The target is a histidine kinase from Nitrososphaerota, possibly a single domain of it.

Target sequence: MTTAIVIDDVDTVDVFCEYLDLKNIQVLGRGHNGKSAVELYEKYRPDVVFLDLMMPEYDGFYGLENIRKVNPDSKVVIITADLRDDTAKRLSDLKPNRVFIKPYDIDKITQLLEKI

Starting minibinder sequence: MPGLSPEEVARHIVRTGREIAKSGSSRAMRRLARSVKRYVKRLSDKREALRLADLMIIAIAFLIAKFEGKDRELVREYRRYMREFQRIYRRIQR

Folding the sequences together gives this model.
């Protein structure tokens, strides 16, 4: 059974976690910033990380970079509303496995989940 | 939904979505979509409007997953509502 953590500062992500459960993705934990993302990754070693970029203090870039230091083969999927040009440059350097820009493209996310 | 806070509307979306998940009611989905669309269009707080549109998209995705392979026409109808809220999201986002 595929395992995940979900890292996002907004409460509406709880329904996304229920969607993941319905798709037989076991959500092992939910974090609220990049530091908690790293802590949860070390604790659970999930098969996939769903990570937002725009979080206070420790953002998603911090989370992605440090998770990759823990495991270079980690699977990190970004889901974000952040459309800034600086974001695109930073992501091209950090190379997350997939980036989804909100609004959610659920059909593409479903396709991803079928391949995990 | 006049007079409800965005948080109360969010709880309504989740509760009603769970009820629709039991039966697959086309009428209940249509009513929910219309009422949330109207509410979101009148809401001046852009951040909350995006949050509610996002919640509708994810709630409908859950319903699509629930009925996939069981009712092809219902799933097609739910996808139309999801696309509508995706359009609403993009319009507000500008």
């Amino acid at each position: 059974m595929t395992t995940a953590i979900v890292i996002d500062d907004v409460d509406t992500v709880d329904v996304f976690c229920e969607y993941l459960d319905l798709k037989n993705i076991q959500v092992l934990g939910r974090g609220h910033n990049g530091k908690s993302a790293v802590e949860l990754y070390e604790k659970y070693r999930p098969d996939v990380v769903f990570l937002d970029l725009m979080m206070p203090e420790y953002d998603g870039f911090y989370g992605l970079e440090n998770i990759r230091k823990v495991n270079p083969d980690s699977k990190v999927v970004i889901i974000t509303a952040d459309l800034r040009d600086d974001t695109a440059k930073r992501l091209s350097d950090l190379k997350p496995n997939r980036v989804f820009i909100k609004p959610y493209d659920i059909d593409k996310i479903t396709q991803l989940l079928e391949k995990i | 939904m006049p007079g409800l806070s965005p948080e109360e509307v969010a709880r309504h979306i989740v509760r009603t979505g769970r009820e629709i998940a039991k039966s697959g009611s086309s009428r209940a989905m249509r009513r929910l979509a219309r009422s949330v669309k109207r509410y979101v269009k009148r809401l001046s707080d852009k951040r909350e409007a995006l949050r509610l549109a996002d919640l509708m998209i994810i709630a409908i995705a859950f319903l699509i997953a629930k009925f996939e392979g069981k009712d092809r026409e219902l799933v097609r109808e739910y996808r139309r509502y999801m696309r509508e809220f995706q359009r609403i999201y993009r319009r507000i986002q500008r």

All structures here are modelled, and every effect on binding is a prediction drawn from them, not a measurement.

## Candidate 1

Asp54→Glu, in binder helix 3, is predicted to impair binding severely. Aspartate lies against the target's Lys102 and Tyr104, forming a salt bridge with the lysine. Glutamate keeps that bridge but leaves Tyr104 and reaches toward target Thr12 and Asp8. Repulsion from Asp8 probably penalizes the longer acid.

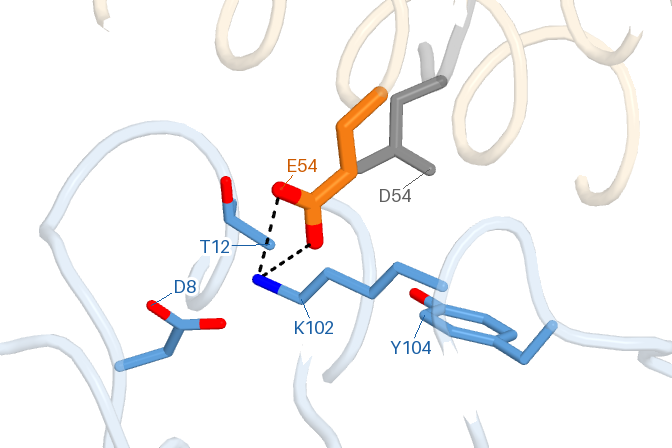
Asp54→Glu near Asp8, Thr12, Lys102 and Tyr104, with the old side chain gray, the new one orange and target residues blue. The close-ups each come from a single predicted structure, whose polar contacts are dashed; the discussion ignores those that don't recur across predictions.

## Candidate 2

Arg18→His + Ile57→Leu underperforms badly in silico. In helix 1, a salt bridge to target Glu18 becomes a hydrogen bond, probably a weaker attraction. In helix 3, Ile57 grazes target Pro103 and Tyr104, whereas leucine settles against the proline alone. Either swap could be responsible.

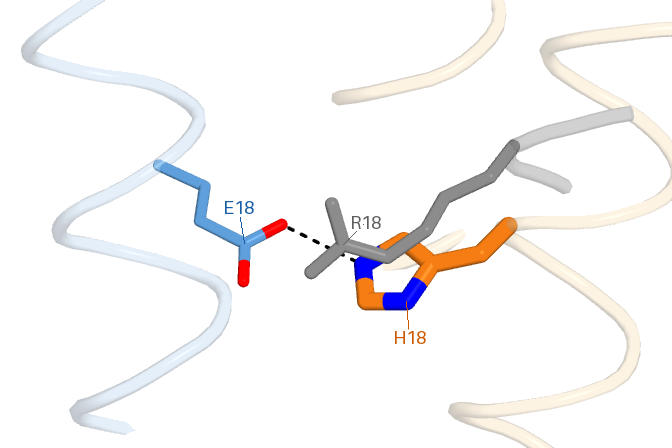
Arg18→His beside target Glu18.

## Candidate 3

Met29→Leu + Ala61→Gly outperforms the starting design in silico and becomes the current lead. Position 29, in helix 2, makes no stable target contact with either side chain. In helix 3, glycine gives up most of alanine's contact with target Ile106, and binder Ile58 loses target Phe16. These contacts do not explain the gain.

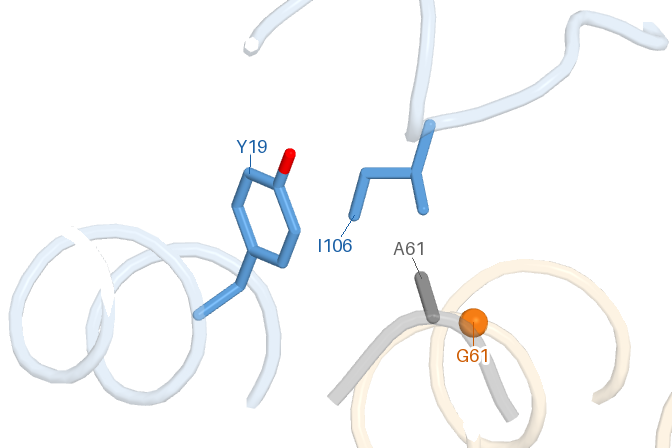
Ala61→Gly near target Tyr19 and Ile106.

## Candidate 4

With Arg51→Leu, predicted binding is much weaker. This helix 3 arginine skims target Asp9 and Asp11; leucine meets Val10 instead, and binder Ala10, Val14 and Leu55 all lose Asp11. The acidic patch seems to favor a positive neighbor, even a loosely engaged one.

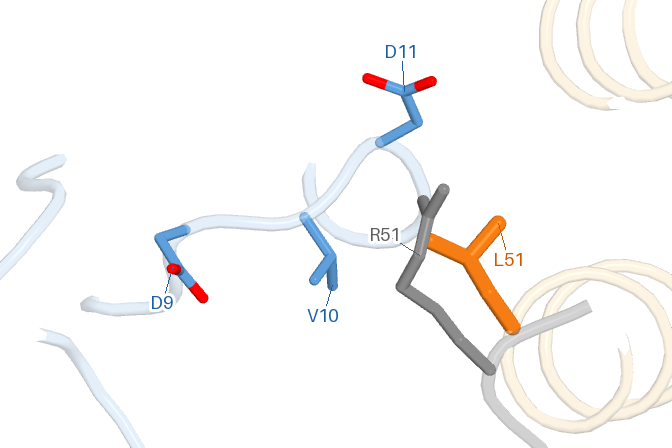
Arg51→Leu beside target Asp9, Val10 and Asp11.

## Candidate 5

Ala10→Ser + Leu55→Ile is inferior to the current lead by the score. Serine, in helix 1, keeps alanine's contact with target Asp11 and adds a hydrogen bond. In helix 3, Leu55 rests on Asp11, but isoleucine only brushes it, Thr12 and Val15. That looser fit may outweigh the new bond.

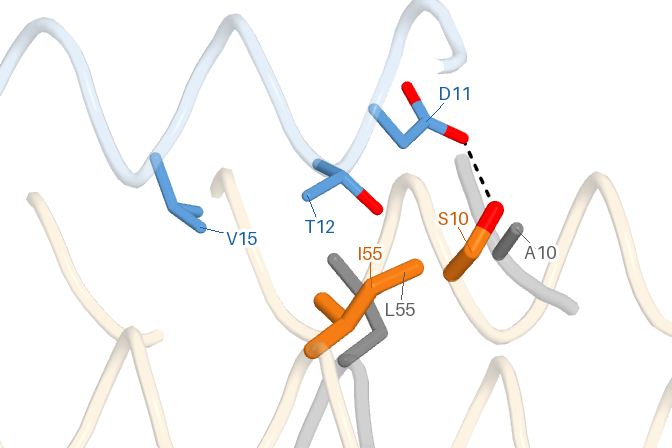
Ala10→Ser + Leu55→Ile near target Asp11, Thr12 and Val15.

## Candidate 6

Val14→Asn + Arg18→Ala is less likely to bind, by the model. In helix 1, valine's contacts with target Asp11 and Val15 give way to a hydrogen bond to the Asp11 backbone. Alanine forfeits the salt bridge to target Glu18, and binder Asp54 loses its bridge to Lys102. The missing charge pairs may account for the decline.

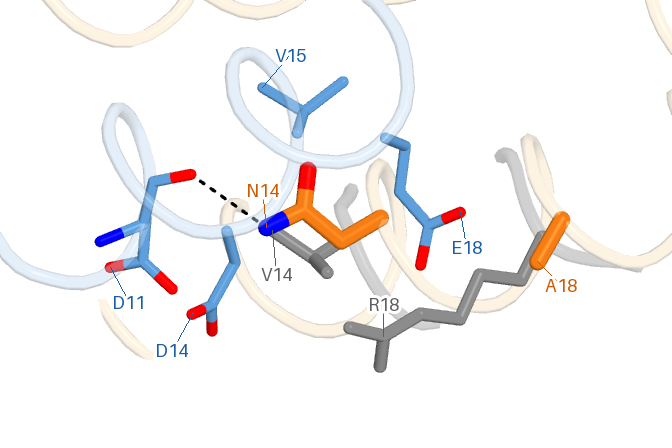
Val14→Asn + Arg18→Ala facing target Asp11, Asp14, Val15 and Glu18.

## Candidate 7

Leu55→Gln + Ile57→Gln is predicted to impair binding sharply. The original helix 3 residues touch target Asp11 and, lightly, Pro103 and Tyr104. The model cannot place the variant reliably, so its contacts are unknown. Polar amides may disturb hydrophobic packing at the interface or within the binder.

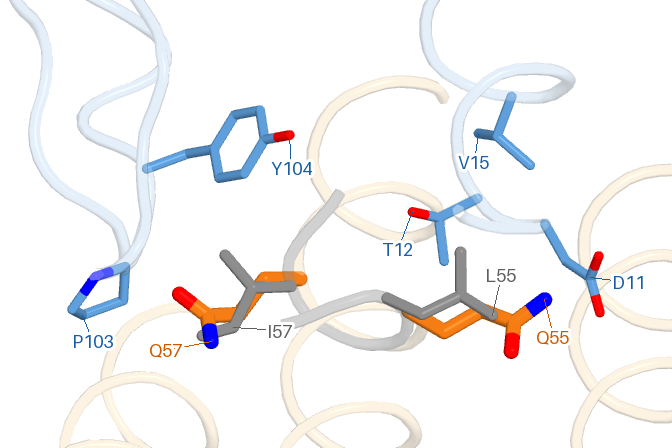
Leu55→Gln + Ile57→Gln with target Asp11, Thr12, Val15, Pro103 and Tyr104.

## Candidate 8

For Leu55→Ile + Phe62→Tyr, predicted binding is weaker. Isoleucine retains target Asp11 this time, although binder Val14 loses it. Tyrosine, further along helix 3, meets target Glu18, Tyr19 and Leu22 just as phenylalanine does, with no evident use for its hydroxyl. Ile55 also appears in candidate 5, which makes it a suspect, but it is never tested alone.

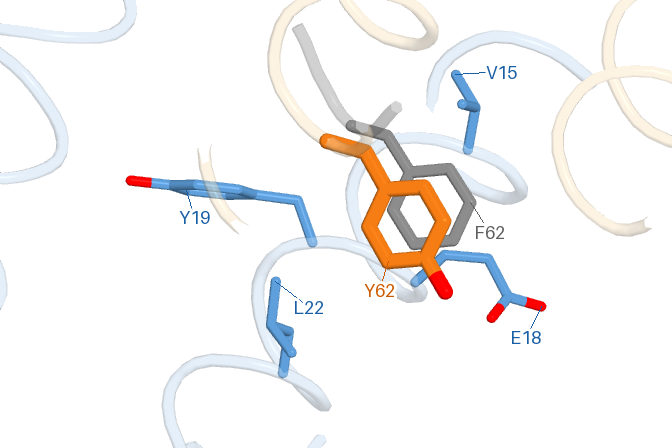
Phe62→Tyr against target Val15, Glu18, Tyr19 and Leu22.

## Candidate 9

Ile58→Leu is superior by the score and takes over as the current lead. Isoleucine at this helix 3 position engages only target Val15, while leucine also reaches Thr12, Phe16 and Ile106. Branching farther from the backbone apparently fits this largely hydrophobic surface better, enough to offset the lost salt bridge from binder Arg79 to target Asp107.

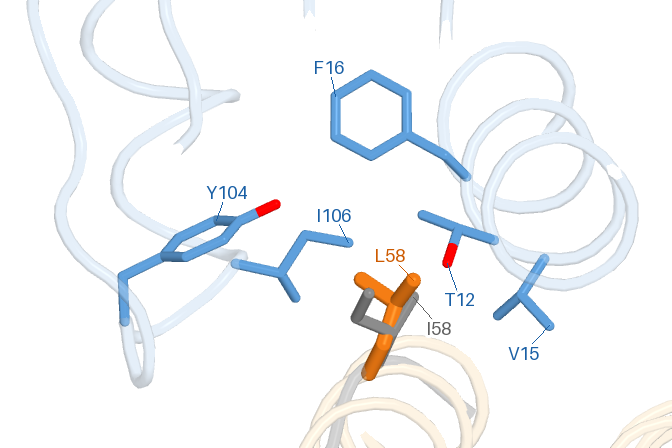
Ile58→Leu among target Thr12, Val15, Phe16, Tyr104 and Ile106.

## Candidate 10

Ile57→Phe + Ala65→Glu is far less likely to bind, by the model. Phenylalanine extends position 57's contact from target Pro103 to Tyr104. Glutamate, late in helix 3, keeps alanine's contact with target Tyr19 and adds a salt bridge to Lys23 and a hydrogen bond to Thr110. However, it approaches the like-charged Asp107, and binder Arg11 loses its bridges to target Asp11 and Asp14. These costs may exceed the gains.

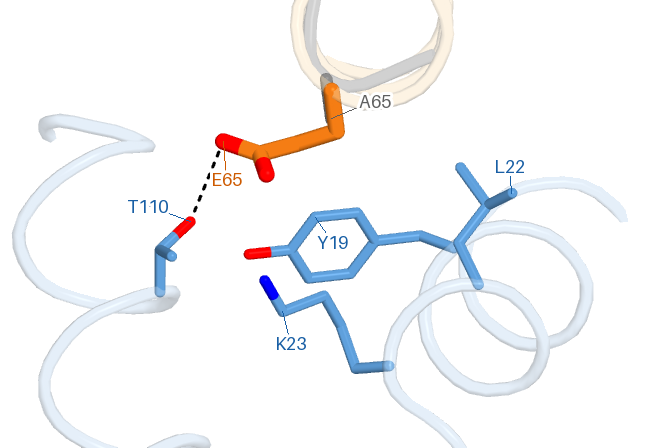
Ala65→Glu near target Tyr19, Leu22, Lys23 and Thr110.

## Candidate 11

Val14→Asn + Arg90→Tyr is predicted to improve binding, and both swaps are carried forward. Asparagine preserves valine's contact with target Val15 and hydrogen-bonds to Asp14 and the Asp11 backbone. In helix 4, Arg90 has no lasting partner, whereas tyrosine lies against target Pro103, a pairing that suits aromatic rings. Binder Asp54 gains a hydrogen bond to the Tyr104 backbone, though Arg11 and Arg18 lose salt bridges. Asn14 also appears in the weaker candidate 6, and neither swap can be credited alone.

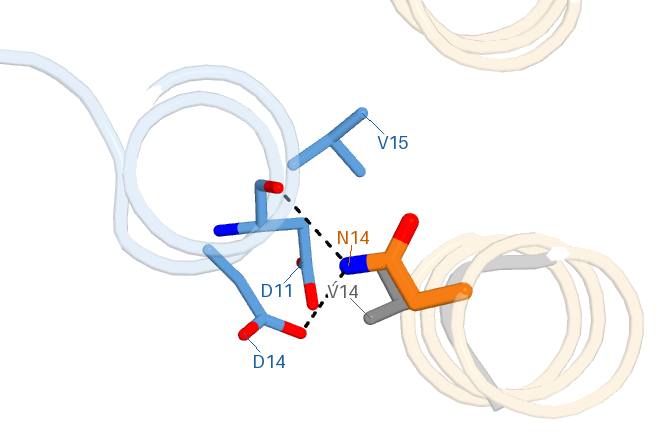
Val14→Asn beside target Asp11, Asp14 and Val15.

## Candidate 12

Leu55→Lys + Arg79→His underperforms the current lead by a wide margin in silico. Leu55 covers target Asp11 and Val15, and Arg79, in helix 4, pairs with Asp107. No trustworthy complex emerges for the variant. Lysine may suit Val15 poorly, and the shorter, mostly neutral histidine is unlikely to sustain the salt bridge.

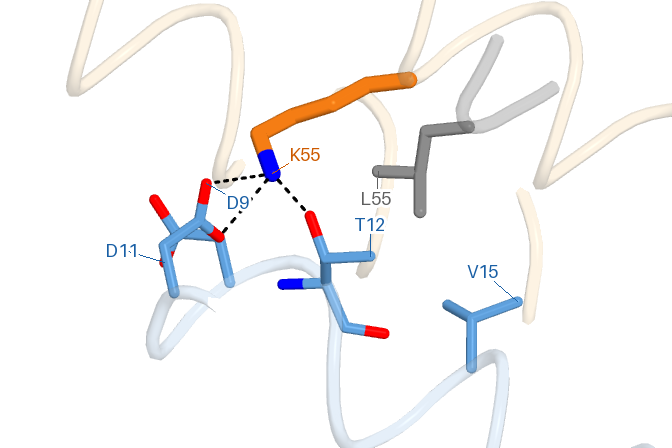
Leu55→Lys near target Asp9, Asp11, Thr12 and Val15.

## Candidate 13

Phe62→Asp + Tyr89→Val makes predicted binding far weaker. The swaps remove aromatic rings from target Glu18, Tyr19 and Leu22 and, in helix 4, from Lys102 and Pro103. The variant's placement is uncertain, but both would plausibly shrink the buried surface, and aspartate could repel Glu18.

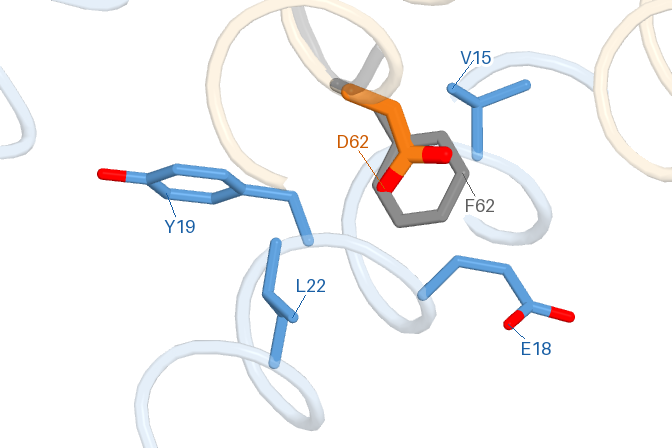
Phe62→Asp laid onto the earlier design's pose, with target Val15, Glu18, Tyr19 and Leu22.

## Candidate 14

Leu58→Met underperforms in silico. In the current lead, leucine touches target Val15, Phe16 and Tyr104. Methionine keeps these and adds Thr12, but binder Leu55 loses Val15. The flexible, unbranched chain may fit less snugly despite its reach.

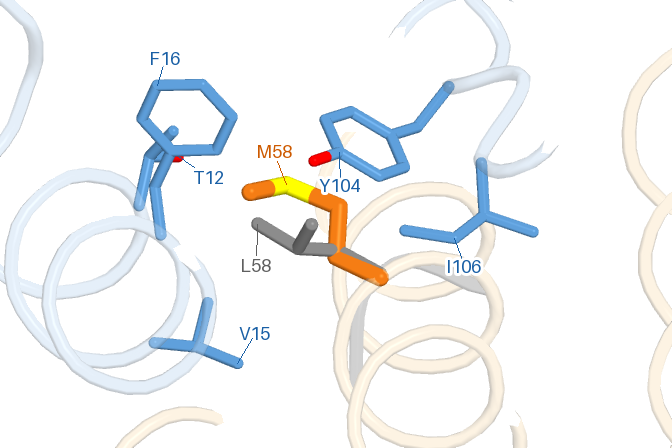
Leu58→Met among target Thr12, Val15, Phe16, Tyr104 and Ile106.

## Candidate 15

By the score, Leu58→Val + Phe62→Leu is greatly inferior. Valine retains leucine's partners and adds target Thr12. Leu62 keeps Glu18 and Tyr19 but trades Leu22 for Val15, while binder Asn14 loses its hydrogen bonds. Smaller side chains may seat helix 3 differently, with consequences for helix 1.

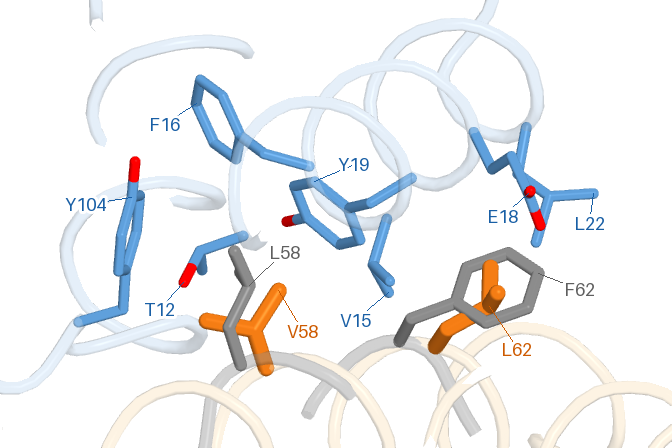
Leu58→Val + Phe62→Leu against target Thr12, Val15, Phe16, Glu18, Tyr19, Leu22 and Tyr104.

## Candidate 16

Asp54→Glu + Tyr89→Phe is much less likely to bind, by the model. Phenylalanine preserves tyrosine's contacts with target Lys102 and Pro103. Glutamate forms a salt bridge with Lys102, but gives up aspartate's Pro103 contact and Tyr104 backbone bond and again nears Asp8. Given candidate 1, it is the likelier cause.

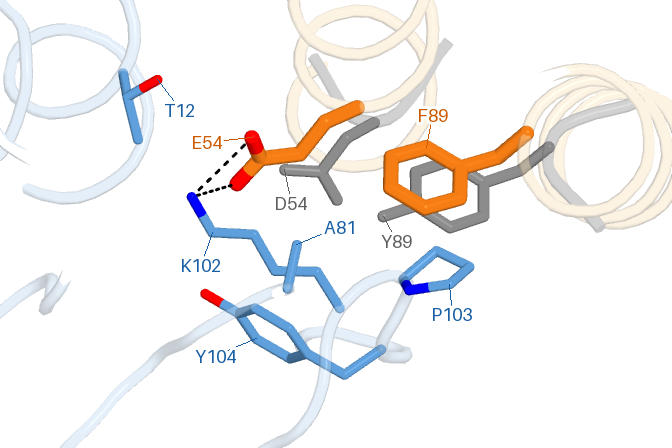
Asp54→Glu + Tyr89→Phe near target Thr12, Ala81, Lys102, Pro103 and Tyr104.

## What the predictions favor

The best design overall is candidate 11, which carries Val14→Asn + Met29→Leu + Ile58→Leu + Ala61→Gly + Arg90→Tyr. It far outperforms the start in silico, and its interface is modelled with confidence.

Final sequence: MPGLSPEEVARHINRTGREIAKSGSSRALRRLARSVKRYVKRLSDKREALRLADLMILAIGFLIAKFEGKDRELVREYRRYMREFQRIYYRIQR

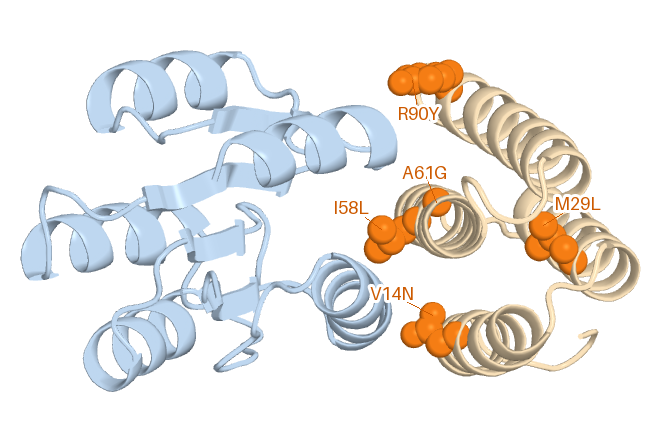
The final complex, with the target pale blue, the binder pale orange and side chains that differ from the start as orange spheres.

The predictions favor a hydrophobic center on binder helix 3. Leucine at 58 suits target Val15, Phe16 and Tyr104 better than isoleucine or methionine. Beside it, the best design keeps Leu55 on Val15, Phe62 across Glu18, Tyr19 and Leu22, and a small Ala65 against Tyr19, although these are only tested in paired swaps.

At the target's Lys102–Tyr104 loop, the model prefers the short Asp54, accompanied by Ile57 and the rings of Tyr89 and Tyr90 around Pro103. The target's acids are met by positive or hydrogen-bonding binder residues: Arg51 at Asp11, Asn14 and Arg18 at Asp14, and Arg79 at Asp107.

The predictions argue most directly against lengthening Asp54 toward target Asp8 or replacing Arg51 with leucine. Paired swaps also caution against an acid at 65, polar residues at 55 or 57, and removing the rings at 62 and 89.